# Replacing side chains in a minibinder for YqfC

The target is the sporulation protein YqfC from *Clostridium*. Its site is a stretch of strands rich in isoleucine and phenylalanine, bordered by loops that carry glycines and polar residues.

Target sequence: MESKIDKVKEGLAEKLDLPRDIVLNIPKIVITGDNEIIIENHKGIISFDSSEIKINSKVGTITLDGVNLEILFIGGNTITISGKFKSLIYEGL

Starting binder, a helical design of 90 residues: GITKEEIKELLLEAFNALMEIMNKNPKYRTPESIKTINLLIKVSSALPEDIEEAIKLKEKAIKAGKEAGLPEELIKELEEILEALKEKKQ

The predicted pose of the binder on its target:
């Protein structure tokens, strides 16, 4: 017999449609100095060149401007970018 | 004929296919695959103004992709983009 608490927790999750970390795909951005950015949970690349990379995400387009932009690592929906960064902007939907 | 914008769209498609392969399959997370990715970025950067440099960089990207052991379907796509670049030069 299921506990009363377990049934309440299951019902609340469904009623509230509580997001899970992976289901939300909320981007996590870690910037180290002005020369390394790690972006987790991105939804792919919209455009790229050595001065500008546009990354799709659940919260909008992330636009990274800089010089000598290069990819250091790709894996697990994570991308690590190096270069000299000028700006990182969240652009509208 | 094919436009420079259409070539950029094909480059983006190839880039995202390679990223997906690397995201999903650790065997493709190699220095040669990273070199291929970064060479594709340089092709995109060169294409608007220096098509001869874009061609040279694309040839290097294909060589790096073959060294990385990328799927033949992706290599063929990269080679088709190279032929489109050479057509545009002429």
């Amino acid at each position: 017999m299921e506990s009363k608490i377990d049934k309440v927790k299951e019902g609340l999750a469904e009623k509230l449609d509580l997001p899970r970390d992976i289901v939300l795909n909320i981007p996590k951005i870690v910037i180290t100095g002005d020369n390394e950015i790690i972006i987790e949970n991105h939804k792919g690349i919209i455009s790229f060149d050595s001065s500008e990379i546009k990354i799709n995400s659940k919260v909008g387009t992330i636009t990274l401007d800089g010089v000598n932009l290069e990819i250091l690592f790709i894996g697990g929906n994570t991308i690590t970018i190096s270069g000299k960064f000028k700006s990182l902007i969240y652009e509208g939907l | 004929g094919i436009t420079k914008e259409e070539i950029k769209e094909l480059l983006l498609e190839a880039f995202n296919a390679l990223m997906e392969i690397m995201n999903k399959n650790p065997k493709y997370r190699t220095p040669e695959s990273i070199k291929t990715i970064n060479l594709l970025i340089k092709v995109s950067s060169a294409l608007p103004e220096d098509i001869e440099e874009a061609i040279k960089l694309k040839e290097k990207a294909i060589k790096a992709g073959k060294e990385a052991g990328l799927p033949e379907e992706l290599i063929k796509e990269l080679e088709e983009i190279l032929e489109a670049l050479k057509e545009k030069k002429q």

The binder's first helix lies against target I45, I46 and F48 and reaches the loop from G75 to N77. Its second helix covers target F48 to S50, along with E70, I71, F73 and I74.

All structures and outcomes here come from comparing computed models, and none is measured. Each trial makes a replacement in the running best, initially the starting design, and is judged against it. Only improvements are carried forward.

## Trial 1: F15Y

Computed for F15Y: much weaker binding to the target. Binder F15, in helix 1, rests against target I45 and F48, whereas the tyrosine variant cannot be placed reliably. The added hydroxyl is probably costly to bury among these nonpolar side chains.

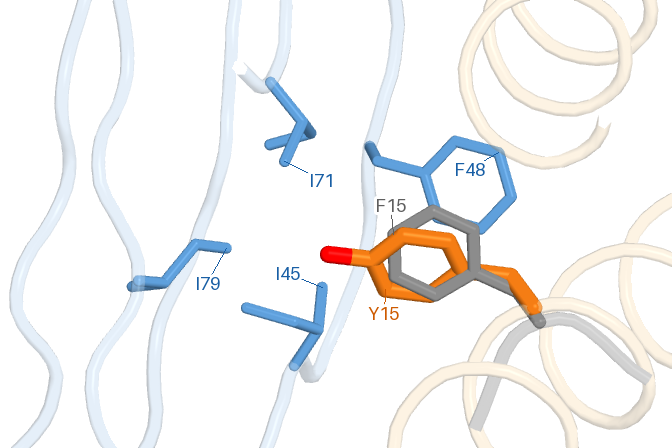
F15Y laid onto the earlier pose, with the old side chain gray, the new one orange, and target I45, F48, I71 and I79 blue. Only one of the repeated predictions is pictured each time, with dashes for its possible hydrogen bonds; some don't hold up in repeat predictions, and the text doesn't count them.

## Trial 2: I41L

I41L is predicted to make the binder hold its target about as well as before. This helix 2 position keeps target F48 and D49 and trades I71 for S50. Leucine matches isoleucine in size and greasiness, which may explain the tolerance. The binder retains I41.

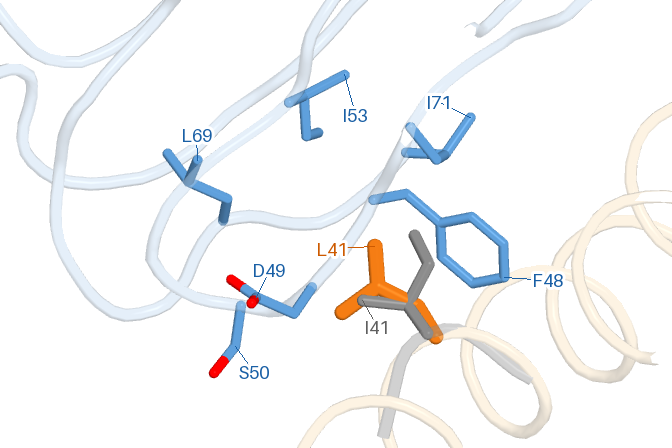
I41L beside target F48, D49, S50 and I71.

## Trial 3: N23I

The N23I replacement leaves predicted affinity about the same. Binder N23, in helix 1, hydrogen-bonds to the backbone of target G75 and N77. Isoleucine cannot, and leans on G76 instead. Elsewhere, binder I34 gains target I71 and I74, while binder L12 and M19 lose target I45. The gains and losses may cancel.

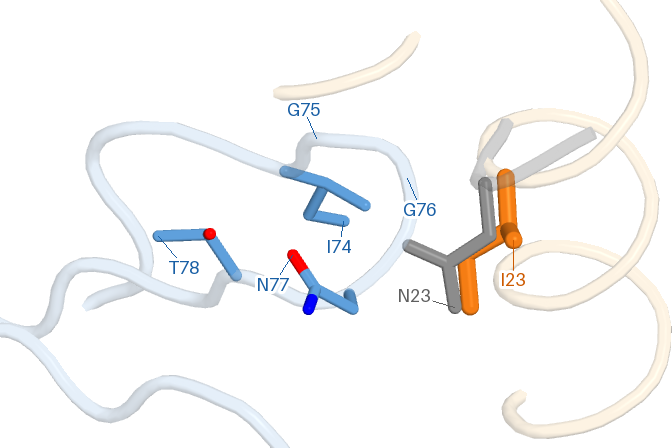
N23I with target residues I74 through T78.

## Trial 4: M22Q

For M22Q, the computed result is weaker binding. Binder M22, in helix 1, sits against target I74, and the glutamine variant has no dependable pose. Although similar in length, glutamine ends in a polar amide, plausibly a poorer partner for that isoleucine.

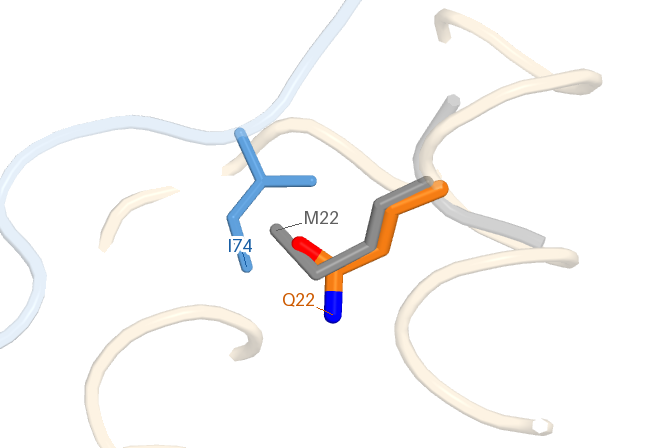
M22Q overlaid on the earlier pose, next to target I74.

## Trial 5: N23F

With N23F, the design is expected to bind much as before. The ring gives up the asparagine's hydrogen bonds and meets target H42, I74 and G76. Binder F15 gains target I71, binder I34 takes over from I37 at target I74, and binder M19 loses target I45. A ring apparently fits here, but its packing brings no net benefit.

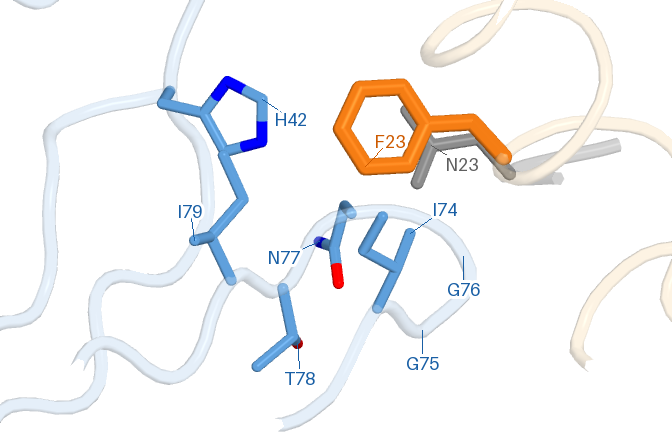
N23F near target H42 and I74 through I79.

## Trial 6: S45Y

The S45Y replacement severely compromises predicted affinity. Binder S45, in helix 2, hydrogen-bonds to the backbone and side chain of target S50. With tyrosine, the binder's placement becomes uncertain. Tyrosine also has a hydroxyl, but holds it beyond a bulky ring, probably too far out for this close pairing.

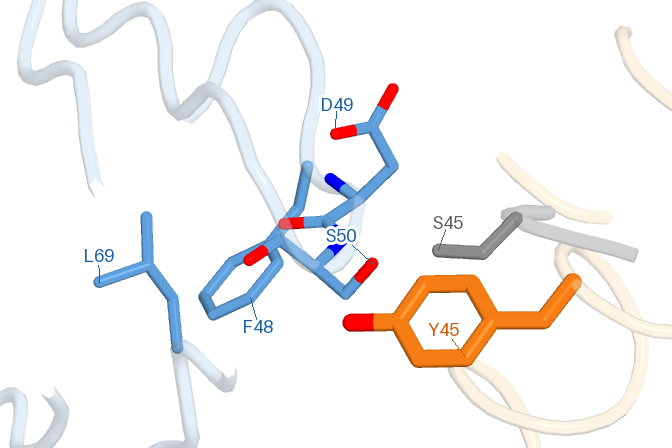
S45Y with target F48, D49, S50 and L69.

## Trial 7: I37E

Computed for I37E: far weaker binding. Binder I37, in helix 2, nestles against target I71 and I74, and no trustworthy arrangement emerges with glutamate. A carboxylate here would likely have to shed water without finding a compensating partner.

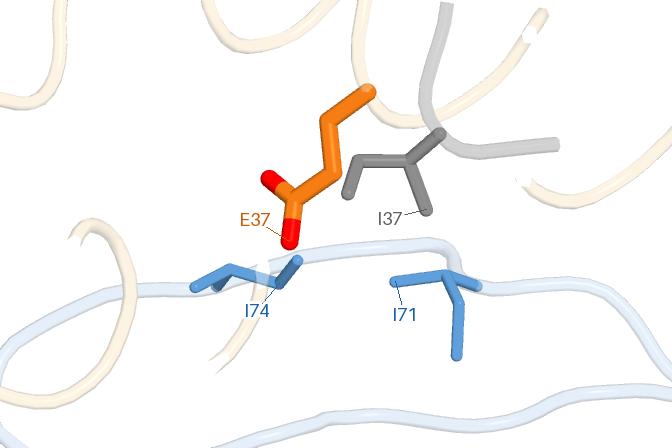
I37E superimposed on the earlier pose, with target I71 and I74.

## Trial 8: R29Y

R29Y is predicted to make the design bind worse. Binder R29 reaches from a loop to touch target G75. The tyrosine variant is too uncertainly positioned for its contacts to explain the loss, though a rigid ring may follow the target's loop less easily than flexible arginine.

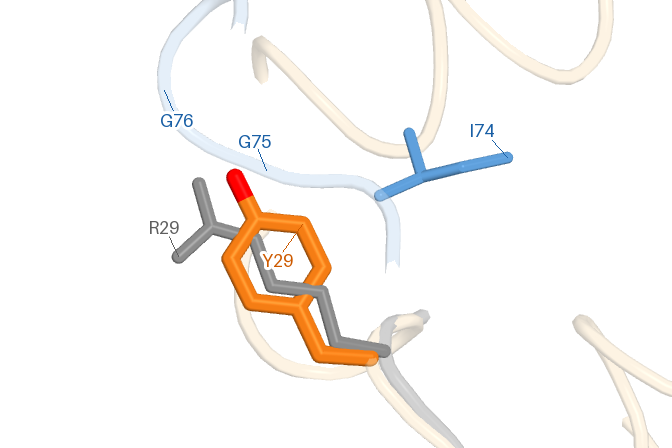
R29Y laid onto the earlier pose, near target I74, G75 and G76.

## Trial 9: N16F

The N16F replacement lowers modelled affinity. Binder N16, in helix 1, hydrogen-bonds to the backbone of target I45. Phenylalanine has no side-chain group able to do this, and the variant lacks a reliable pose, suggesting that the bond helps seat the helix.

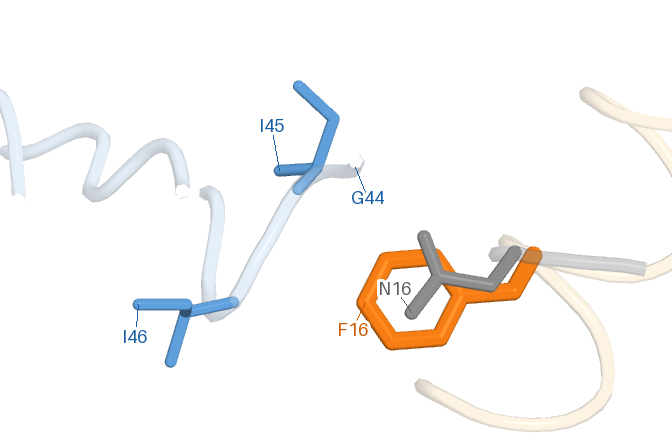
N16F beside target G44, I45 and I46.

## Trial 10: I37F

For I37F, the calculation gives weaker binding. The ring keeps target I71 and I74 and adds I45. Further along helix 2, however, binder S44 stops packing against target F48, and binder S45 loses its bond to the side chain of target S50. The extra bulk may shift the helix, so a local gain comes at a cost elsewhere.

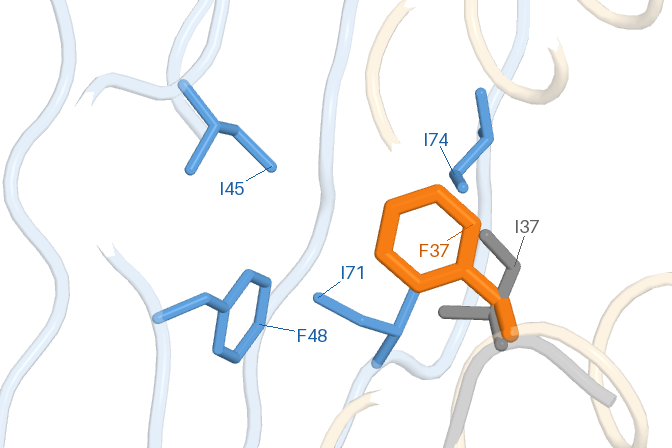
I37F among target I45, F48, I71 and I74.

## Trial 11: N23H

N23H is predicted to make the design bind far better, and it enters the running best. Where asparagine bonds to the backbone of target G75 and N77, histidine bonds to that of G75 and G76 and to the side chain of target H42. It also lies against target H42, I74, G76 and N77. Binder N16 gains packing with target I45, and binder I34 with target I74.

Histidine seems to unite what asparagine and phenylalanine offer separately: hydrogen-bonding atoms and a flat ring.

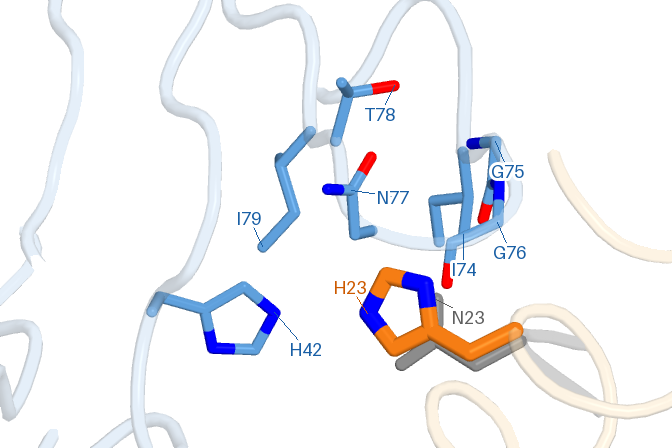
N23H with target H42 and I74 through I79.

## Trial 12: H23D

The H23D replacement sharply reduces predicted affinity relative to the new running best. Aspartate touches target G76 and N77 and bonds to their backbone, but loses H42, I74 and G75. Binder N16 also loses its packing with target I45. This short, charged side chain apparently cannot bridge the target's loops as histidine does, and H23 stays.

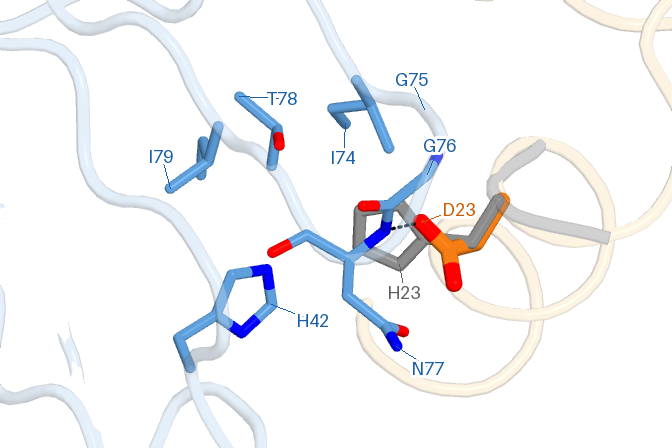
H23D beside target H42, I74, G75, G76 and N77.

## Trial 13: N16Q

Computed for N16Q: weaker binding to the target. Glutamine preserves the hydrogen bond to the backbone of target I45, but neither it nor binder L12 now packs against that residue. The extra methylene may let the amide reach its partner only with a looser fit.

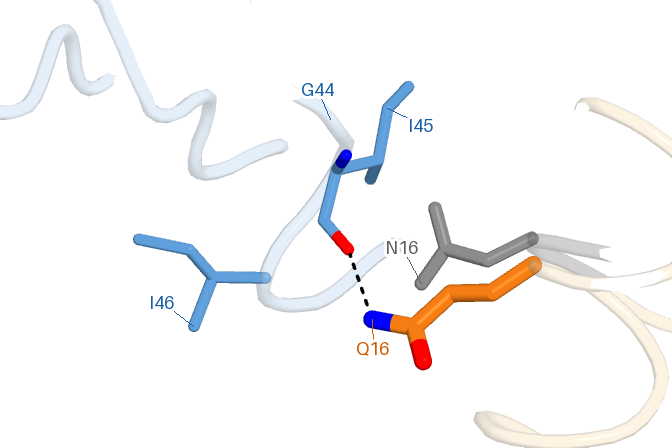
N16Q near target G44, I45 and I46.

## Trial 14: N16I

With N16I, the design is expected to bind far worse. Isoleucine forfeits the backbone hydrogen bond and only grazes target I45. Binder L12 loses that residue too, although binder F15 gains target I71. Together, the replacements at position 16 suggest a need for both an amide and a short reach.

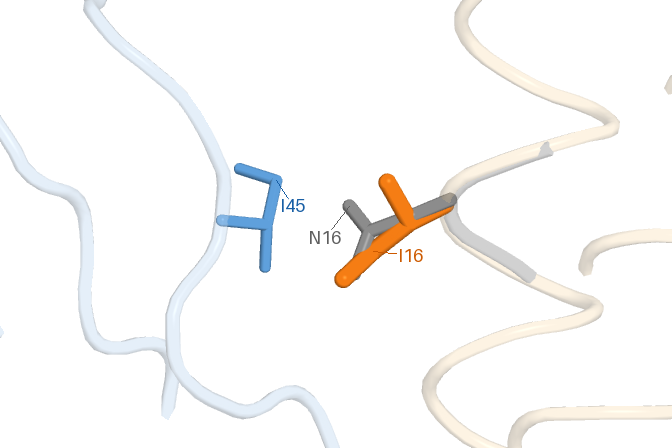
N16I and target I45, with the old binder laid onto the new pose.

## Trial 15: M22Y

The M22Y replacement greatly weakens predicted affinity. Tyrosine, like methionine, contacts target I74, and binder H23 gains target T78. However, binder M19 loses target I45, and binder I34 loses target F73. The stiff ring may unsettle nearby packing. Alongside M22Q, this points to a preference for a flexible, nonpolar side chain.

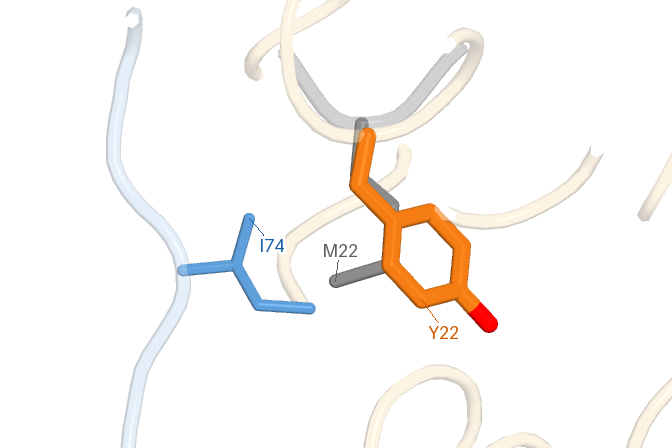
M22Y next to target I74.

## Trial 16: E77Q

For E77Q, computed binding is essentially unaltered. This binder position lies in helix 4, where neither glutamate nor glutamine touches the target consistently. Removing a charge away from the interface plausibly matters little, and the binder keeps E77.

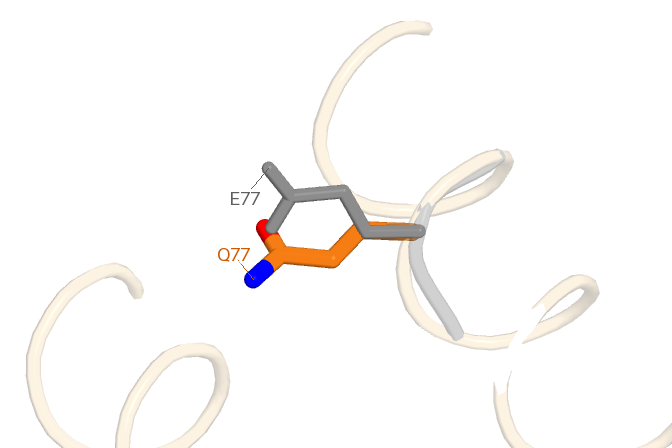
E77Q, with no target residue close enough to be drawn.

## Trial 17: F15V

F15V is predicted to make the design bind worse. Valine still meets target F48 but loses the phenylalanine's contact with target I45. Being nonpolar seems insufficient here: valine probably lacks the reach, while tyrosine has the reach but adds polarity.

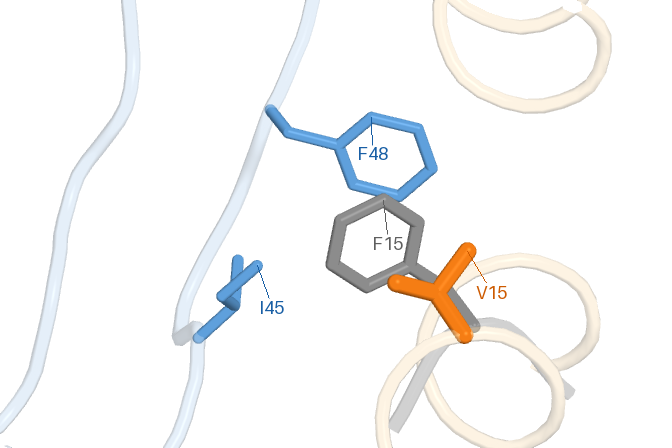
F15V with target I45 and F48.

## Trial 18: L12V

The L12V replacement boosts predicted affinity and joins N23H in the running best. In helix 1, leucine contacts target I45, I46 and F48, whereas valine keeps only I46 and F48. Meanwhile, binder F15 gains target I71 and I79, and binder M19 gains target G44. The smaller side chain may let its neighbors settle more closely onto the target.

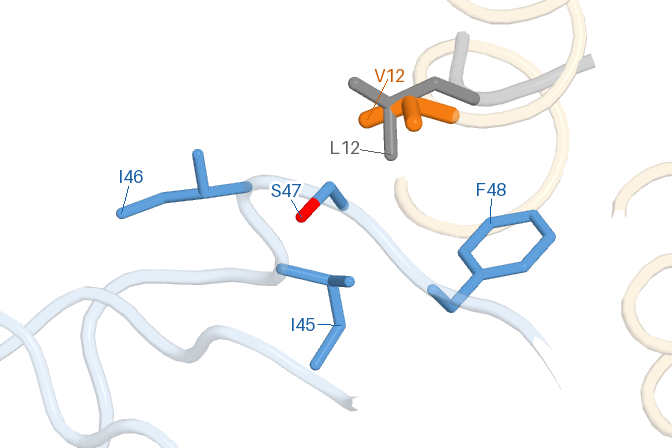
L12V beside target I45, I46, S47 and F48.

## The final design: L12V/N23H

The best design overall is L12V/N23H. It is predicted to bind far better than the starting design, and its interface is modelled with confidence.

Final sequence: GITKEEIKELLVEAFNALMEIMHKNPKYRTPESIKTINLLIKVSSALPEDIEEAIKLKEKAIKAGKEAGLPEELIKELEEILEALKEKKQ

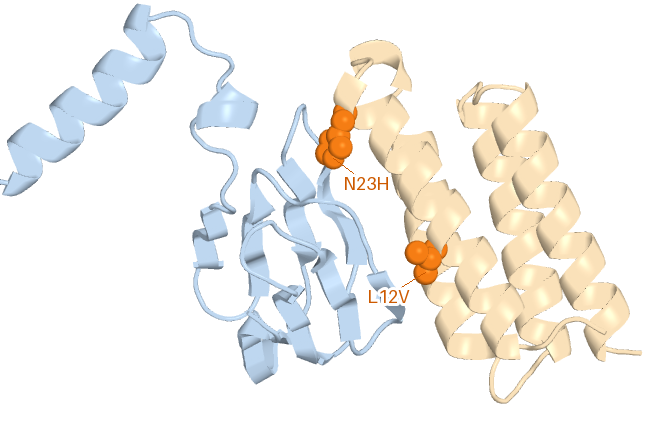
The whole final complex, with the target pale blue, the binder pale orange, and the L12V/N23H side chains as orange spheres.

## What this target wants from a binder

The predictions favor a closely fitted nonpolar center over target I45, F48, I71 and I74. On the binder, that means phenylalanine at 15, methionine at 22 and isoleucine at 37, with valine preferred to leucine at 12 and either isoleucine or leucine at 41. Binder M19, I34 and L40 add packing, and N38 and S44 bond to the target's backbone, though no trial tests these positions.

Around that center, they favor polar side chains of suitable length: binder N16 for the backbone of target I45, and binder S45 for target S50. The largest gain comes from binder H23, which both packs and hydrogen-bonds at target H42 and the G75 to N77 loop. Nearby, arginine is preferred to tyrosine at binder position 29.

The predictions argue against adding charge or polar groups to the center, shrinking binder F15 to valine, lengthening N16, or placing aromatic rings at binder positions 16, 22, 29, 37 and 45. As I37F and L12V suggest, a side chain is best judged by how the whole interface fits around it.